Design review of an antibody Fv against a Rhodococcus ANTAR domain protein

The target was the ANTAR domain-containing protein of Rhodococcus pyridinivorans.

Target sequence: MTESHDPTPDAWALRDRDLIATAKGIVMLRENIDADRAVQRLLELSTQRRITVQELAAEIVASTYNETV

Starting Fv, with each chain numbered sequentially: VH: EVQLLESGGDLIQPGGSLRLSCAASGVTLSNFPMSWVRQAPGKGLEWVSIIGLRGSTNYADSVKGRFTISRDNSKNTLYLQMHSLRAEDTAVYYCARPSVIDIFDVWGKGTTVTVSS VL: DIVMTQSPSFLSASVGDRVTITCRASQGIDNFLAWYQQKPGKAPKLLIQAASSLESGVPSRFSGSGSGTEFTLTISSLQPEDFATYYCQQYQSSGITFGQGTKVEIK

A model of the two together, with the target as the first chain:
Amino acid sequence: MTESHDPTPDAWALRDRDLIATAKGIVMLRENIDADRAVQRLLELSTQRRITVQELAAEIVASTYNETV
Amino acid sequence: EVQLLESGGDLIQPGGSLRLSCAASGVTLSNFPMSWVRQAPGKGLEWVSIIGLRGSTNYADSVKGRFTISRDNSKNTLYLQMHSLRAEDTAVYYCARPSVIDIFDVWGKGTTVTVSS
Amino acid sequence: DIVMTQSPSFLSASVGDRVTITCRASQGIDNFLAWYQQKPGKAPKLLIQAASSLESGVPSRFSGSGSGTEFTLTISSLQPEDFATYYCQQYQSSGITFGQGTKVEIK
Repeated sequence: MTESHDPTPDAWALRDRDLIATAKGIVMLRENIDADRAVQRLLELSTQRRITVQELAAEIVASTYNETV
Repeated sequence: EVQLLESGGDLIQPGGSLRLSCAASGVTLSNFPMSWVRQAPGKGLEWVSIIGLRGSTNYADSVKGRFTISRDNSKNTLYLQMHSLRAEDTAVYYCARPSVIDIFDVWGKGTTVTVSS
Repeated sequence: DIVMTQSPSFLSASVGDRVTITCRASQGIDNFLAWYQQKPGKAPKLLIQAASSLESGVPSRFSGSGSGTEFTLTISSLQPEDFATYYCQQYQSSGITFGQGTKVEIK
């Protein structure tokens, strides 16, 4: 069961490992790449953005959750 | 309905300063990374800047040191503070929401900045 | 920076024609390519992500293909509302860059 929240920094303090795993699945689906490529993708993008992989994962999850109609 | 509405574009002399605003409705801006993208007259699109969920920022080399992206969550508004403006900064400026990783599914209407002597 | 080059820069076609626009990347970008449509005086509209995945609400006459350095956007049967400029965008890494655009006019 997913929790429906008004995301804030603290509300998006979901377990970091859960966020990374969810973001990986989202990237795999949206970009049609396998799991290893998705992990590599997350690491590359976090480096480019100069943010942690945890923060990037939170952005991906938040964006996807709030995009749905 | 998600809407982004830019304002603050103006005619300004080189070296001047200007602050653009992007007011959002139907969406909470603090839930997304947000970007500015610009388009010079008759030209293509150029990415300008991004602000992340926790306030991290990145800029295109062409504007680094002169422009500052920021967000006021209490007003649900994104800003682009521009200093030391140059003729090549002349463009329509769009605020845009990334769909997933750096592609943009929601765009504002744009606000026009003209830098002319 | 990864340079994205579109061809042709301009084309004129009739309603019902099959139209193909090419986007070429200066280095490999896997399938990390998006296509946008922009009508005069309007903001761009996202059509395709991941080279070939149509966005919700985009007519099925639009399709994308390619990987690596060569990509195409195809409109199988051009409609009057498809008059616009089309942009490709890479999002592989090292910054976002767009092609210079392809303007499509309908005769």

All structures and binding effects described here were computed, and none was measured.

Honestly, the heavy S56Y/light D30W mutant looked like a large step backward in predicted binding from the starting design, which was the initial reference. Heavy S56 in CDR-H2 had grazed target R49, I51 and E55, while light D30 in CDR-L1 had formed a salt bridge with target R37. The mutant had no reliable pose. Tryptophan cannot replace that charge pair and tyrosine may have crowded CDR-H2, but the two effects could not be separated.

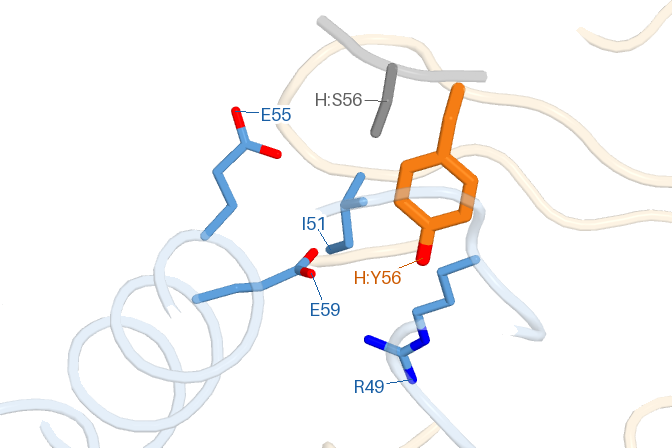
Heavy S56Y near target R49, I51, E55 and E59, with the old side chain in gray, the new one in orange and target residues in blue. In every panel, a dashed line is a polar contact in that particular model; a bond that most other predictions lack is treated as absent in the text.

The heavy G52S variant was predicted to bind less avidly than the reference. This CDR-H2 glycine had lightly touched target R49 and E59, and with serine the complex could not be placed with confidence. Even a small side chain may have been too much here, or the loop may have needed glycine's backbone freedom.

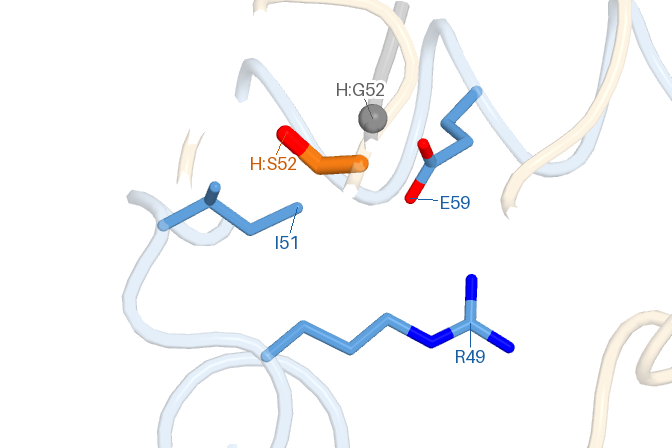
Heavy G52S beside target R49, I51 and E59.

Heavy L53G/D102F came out as a major downgrade to modelled binding. Heavy L53 in CDR-H2 had rested against target E59 and made a backbone hydrogen bond to it, whereas heavy D102 in CDR-H3 had only brushed target L45. No dependable pose emerged. Losing the leucine's packing was a plausible cause, though the new phenylalanine could also have contributed.

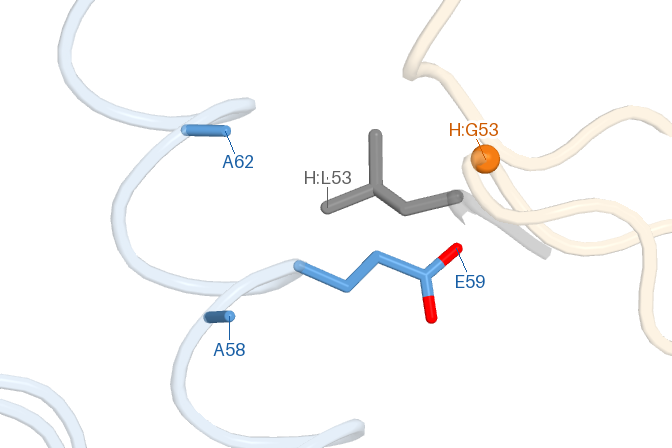
Heavy L53G with target A58, E59 and A62.

The model said heavy G52I weakened the interface. As with serine, the glycine's faint contacts with target R49 and E59 gave way to an uncertain pose. Both a polar and a hydrophobic replacement had now lost ground, which suggested a limit set by space or backbone shape.

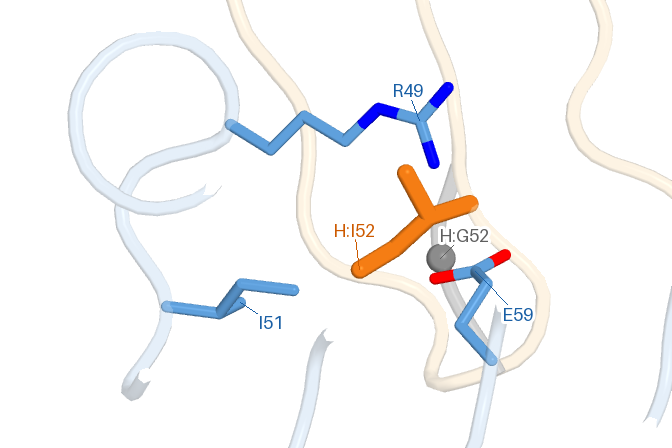
Heavy G52I beside target R49, I51 and E59.

The heavy L53F mutant looked like a big setback in the predictions. Phenylalanine kept the position hydrophobic, yet no trustworthy arrangement replaced the leucine's packing and backbone bond at target E59. A broad, rigid ring probably fitted this stretch of helix less well than a branched aliphatic chain.

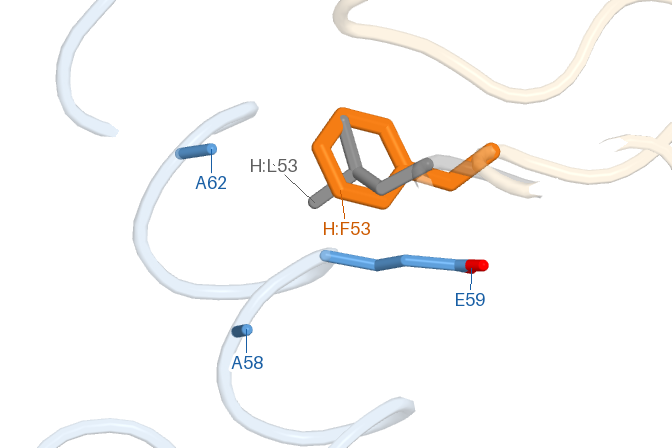
Heavy L53F with target A58, E59 and A62.

The heavy F32N/light Y91D variant was expected to bind about as well as the reference. In CDR-H1, heavy F32 had lain against target S63 and N66, while asparagine only skimmed S63. In CDR-L3, light D91 kept the backbone hydrogen bond to target R41 and added a salt bridge with it, but also put a negative charge near target E31. Gains and losses may have cancelled, and neither mutation was kept.

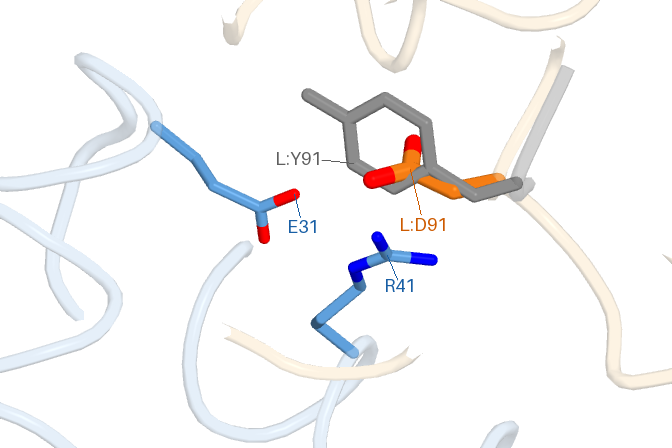
Light Y91D with target E31 and R41.

Heavy N58Y was a steep downgrade to predicted binding. The asparagine, in CDR-H2, had made only glancing contact with target Q48, R49 and R50, and the tyrosine version yielded no credible pose. Those light contacts evidently did not mean there was room for a ring.

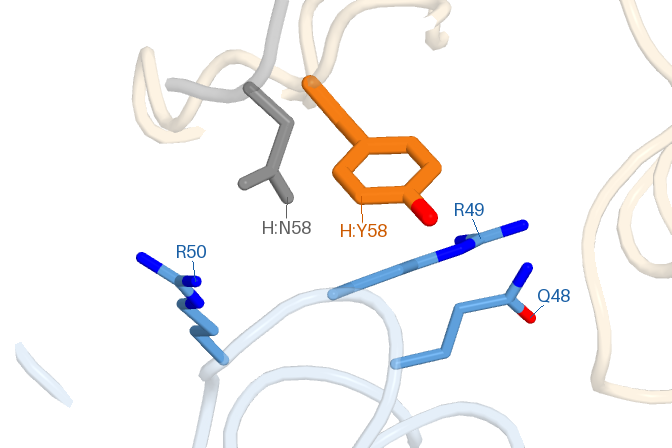
Heavy N58Y near target Q48, R49 and R50.

According to the model, heavy S56T left the interface about as strong as before. Where serine had grazed target R49, I51 and E55, threonine's extra methyl group allowed packing against R50 and I51. Heavy R54 also gained a backbone hydrogen bond to target E55. These additions brought no clear benefit, so the starting design remained the reference.

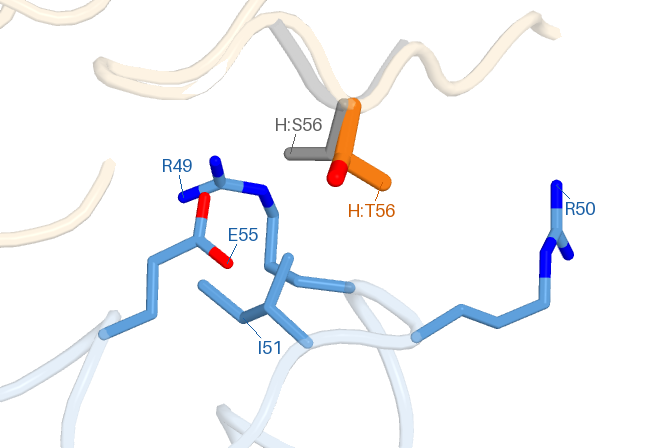
Heavy S56T with target R49, R50, I51 and E55.

The heavy S99L/light Q92Y mutant looked like an improvement in computed binding. Heavy S99 in CDR-H3 had hardly reached target R30 and E67, whereas leucine packed against E67, presumably along its aliphatic portion. Light Y92 in CDR-L3 retained the glutamine's backbone hydrogen bond to target R41. Elsewhere, heavy R54 gained a backbone bond to target E55, light Y91 a hydrogen bond to target E31, and light S94 packing against target R49. The Fv seemed to have settled more snugly, though neither mutation could be credited alone. Both were carried into the new reference.

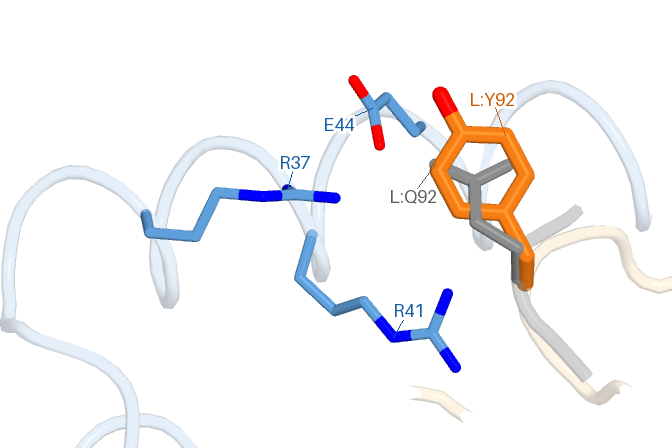
Light Q92Y near target R37, R41 and E44.

The heavy R54G variant was predicted to bind much like this reference. Removing the CDR-H2 arginine cost its packing against target E55, but the backbone hydrogen bond to E55 survived. The side chain therefore appeared to add little, despite its positive charge beside a glutamate. The reference kept its arginine.

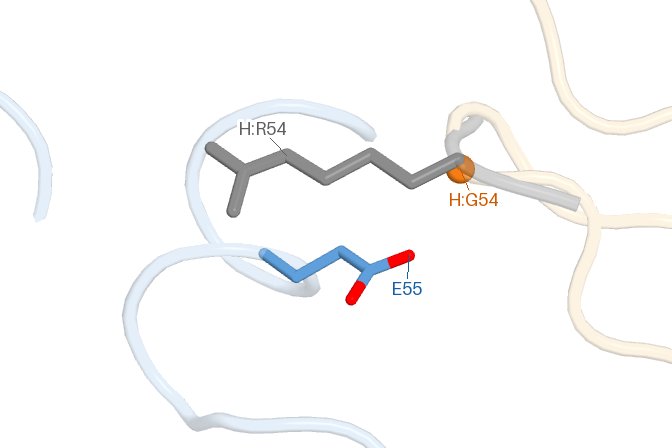
Heavy R54G next to target E55.

Heavy G52S/light F32Q amounted to a severe downgrade in the model. Heavy G52 had lightly touched target R49, E55 and E59, and light F32 in CDR-L1 had nestled against target E31, I33, R37 and R41. The mutant's placement was unreliable. G52S had already been unfavorable on the starting design, and glutamine may have added to the damage by removing a flat, nonpolar surface from among isoleucine and long charged side chains.

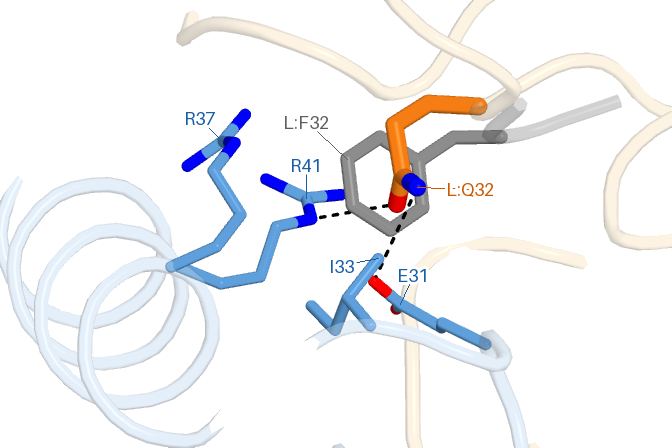
Light F32Q among target E31, I33, R37 and R41.

The model said heavy N31K/I101V weakened the interface greatly. At heavy position 31 in CDR-H1, lysine skirted target A62 and N66 just as asparagine had. In CDR-H3, heavy I101 had packed against target L45 and I60, but the shorter valine kept only L45. Light Y91 also lost its hydrogen bond to target E31. An underfilled hydrophobic patch was the more visible explanation, although an effect of the added charge could not be excluded.

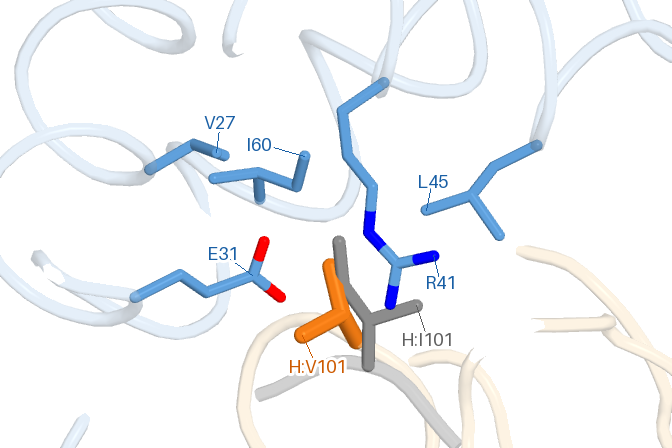
Heavy I101V with target V27, E31, R41, L45 and I60.

Honestly, the heavy N58W mutant looked like a long step backward for predicted binding. The asparagine had sat just within reach of target Q48 and R49, and tryptophan left the pose unresolved. This echoed the tyrosine result and supported the idea that the site had little room for bulk.

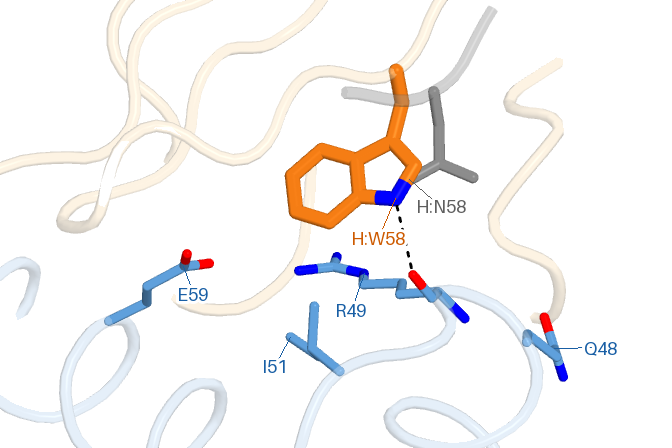
Heavy N58W near target Q48, R49, I51 and E59.

The light S94D variant was expected to bind far less avidly than the reference. The CDR-L3 serine had made a backbone hydrogen bond to target Q48 and packed against R49, while aspartate kept only a faint touch on Q48. Light Y91 lost both its hydrogen bond and its packing with target E31, and heavy S56 gained a hydrogen bond to target E55. No salt bridge formed with R49. The larger, charged side chain seemed instead to have unseated the loop.

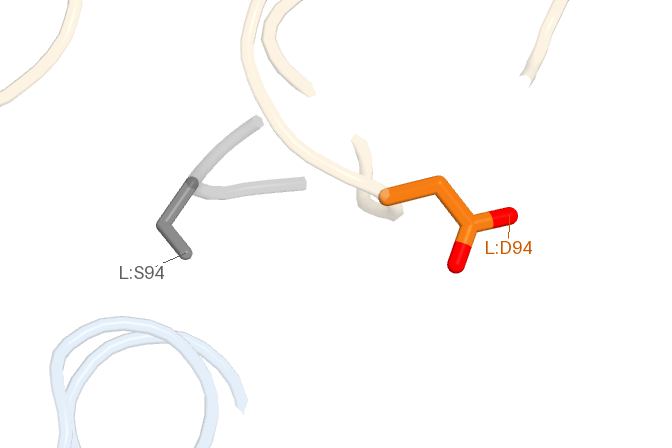
Light S94D, with the old binder laid onto the new pose and no target residue close enough to be drawn.

Heavy N58H/light F32M was a heavy loss for modelled binding. No convincing pose replaced the light contacts of heavy N58 with target Q48 and R49, or the packing of light F32 against target E31, I33, R37 and R41. Histidine put another ring where rings had fared poorly, so this mutant could not show whether flexible methionine was an adequate substitute for phenylalanine.

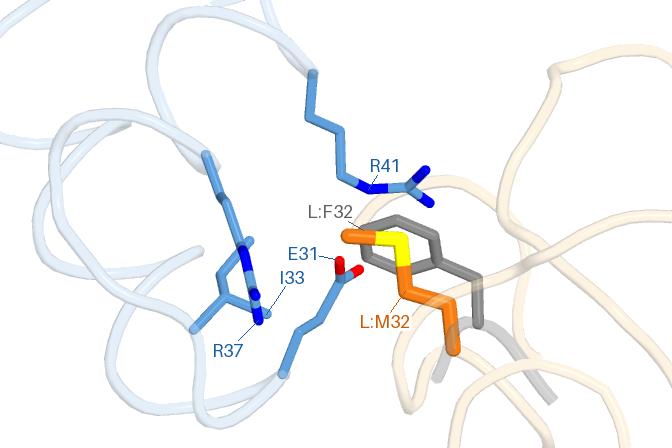
Light F32M among target E31, I33, R37 and R41.

The model said light Y91N strengthened the interface. Asparagine gave up the tyrosine's packing against target E31 but kept both the hydrogen bond to E31 and the backbone bond to R41. Heavy I101 now packed against R41 as well. The smaller side chain may have let the partners close in, and unlike the earlier aspartate it brought no negative charge toward E31. This mutant became the reference.

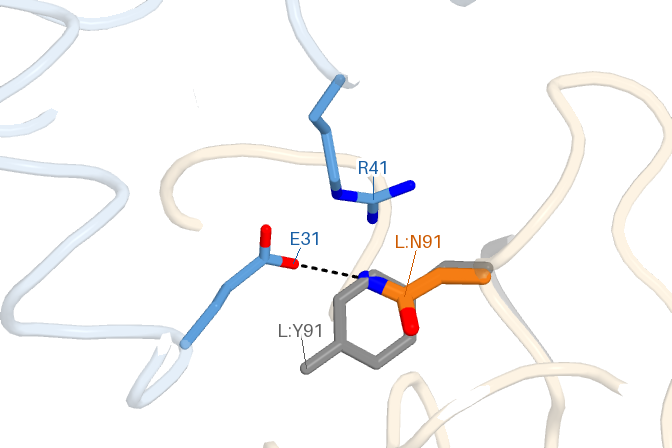
Light Y91N with target E31 and R41.

The heavy F32Y mutant looked like a wash in the predictions. Tyrosine preserved the ring's packing against target S63 and N66 and extended it to A62. Its hydroxyl found no hydrogen-bond partner on the target, which may be why the wider contact did not help. Phenylalanine was retained.

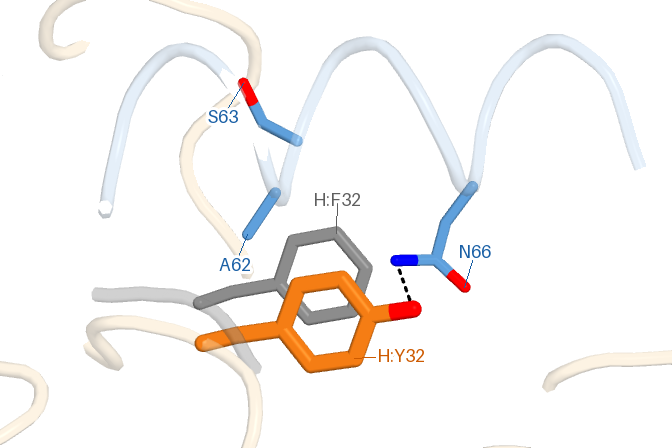
Heavy F32Y against target A62, S63 and N66.

The heavy P98G variant was predicted to bind much less avidly than the reference. The CDR-H3 proline had scarcely touched target S63, yet with glycine the pose became doubtful. So slight a contact did not explain the loss. Proline may have held the loop in the shape that presented heavy L99, V100 and I101 to the target.

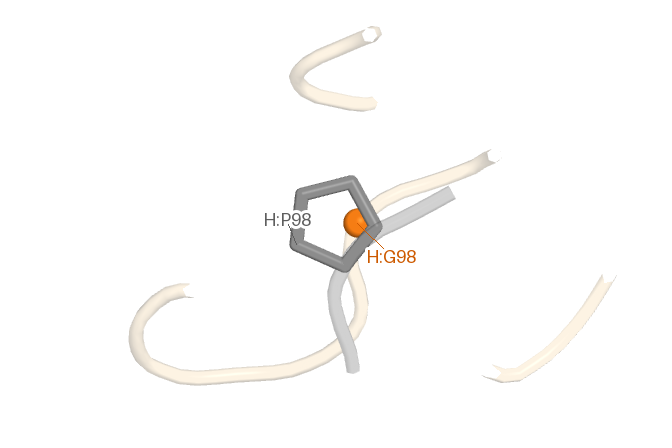
Heavy P98G, with no target residue close enough to be drawn.

The best design overall combined heavy S99L with light Y91N/Q92Y. It was predicted to bind far better than the starting Fv, although its modelled interface was only moderately confident.

Final sequence: VH: EVQLLESGGDLIQPGGSLRLSCAASGVTLSNFPMSWVRQAPGKGLEWVSIIGLRGSTNYADSVKGRFTISRDNSKNTLYLQMHSLRAEDTAVYYCARPLVIDIFDVWGKGTTVTVSS VL: DIVMTQSPSFLSASVGDRVTITCRASQGIDNFLAWYQQKPGKAPKLLIQAASSLESGVPSRFSGSGSGTEFTLTISSLQPEDFATYYCQQNYSSGITFGQGTKVEIK

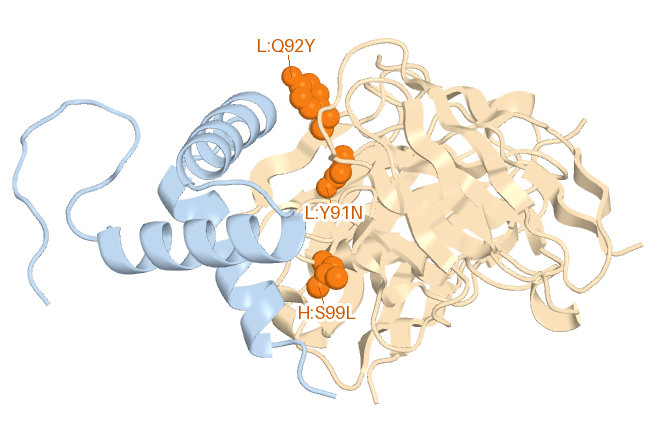
The whole final complex, with the target in pale blue, the binder in pale orange and the side chains that differ from the start as orange spheres.

Taken together, the predictions favored a hydrophobic CDR-H3 against the target's helices, with heavy I101 reaching R41, L45 and I60, heavy V100 on I26 and R30, and heavy L99 on E67. Around target E31 and R41, they favored a small, neutral hydrogen-bonding residue at light 91. The best design also had light Y92 bonded through its backbone to R41, light F32 packed against E31, I33, R37 and R41, and light D30 paired with R37, although those positions were never changed alone. Target Q48 and R49 suited a small, uncharged serine at light 94, and target E59 suited leucine at heavy 53. Glycine at heavy 52 and proline at heavy 98 were preferred despite their slight contacts.

The predictions argued against rings at heavy 53 and 58, serine or isoleucine at heavy 52, aspartate at light 94, glycine at heavy 98 and, less certainly, shortening heavy I101. Heavy 32, 54 and 56 tolerated some substitutions, but none of those improved predicted binding.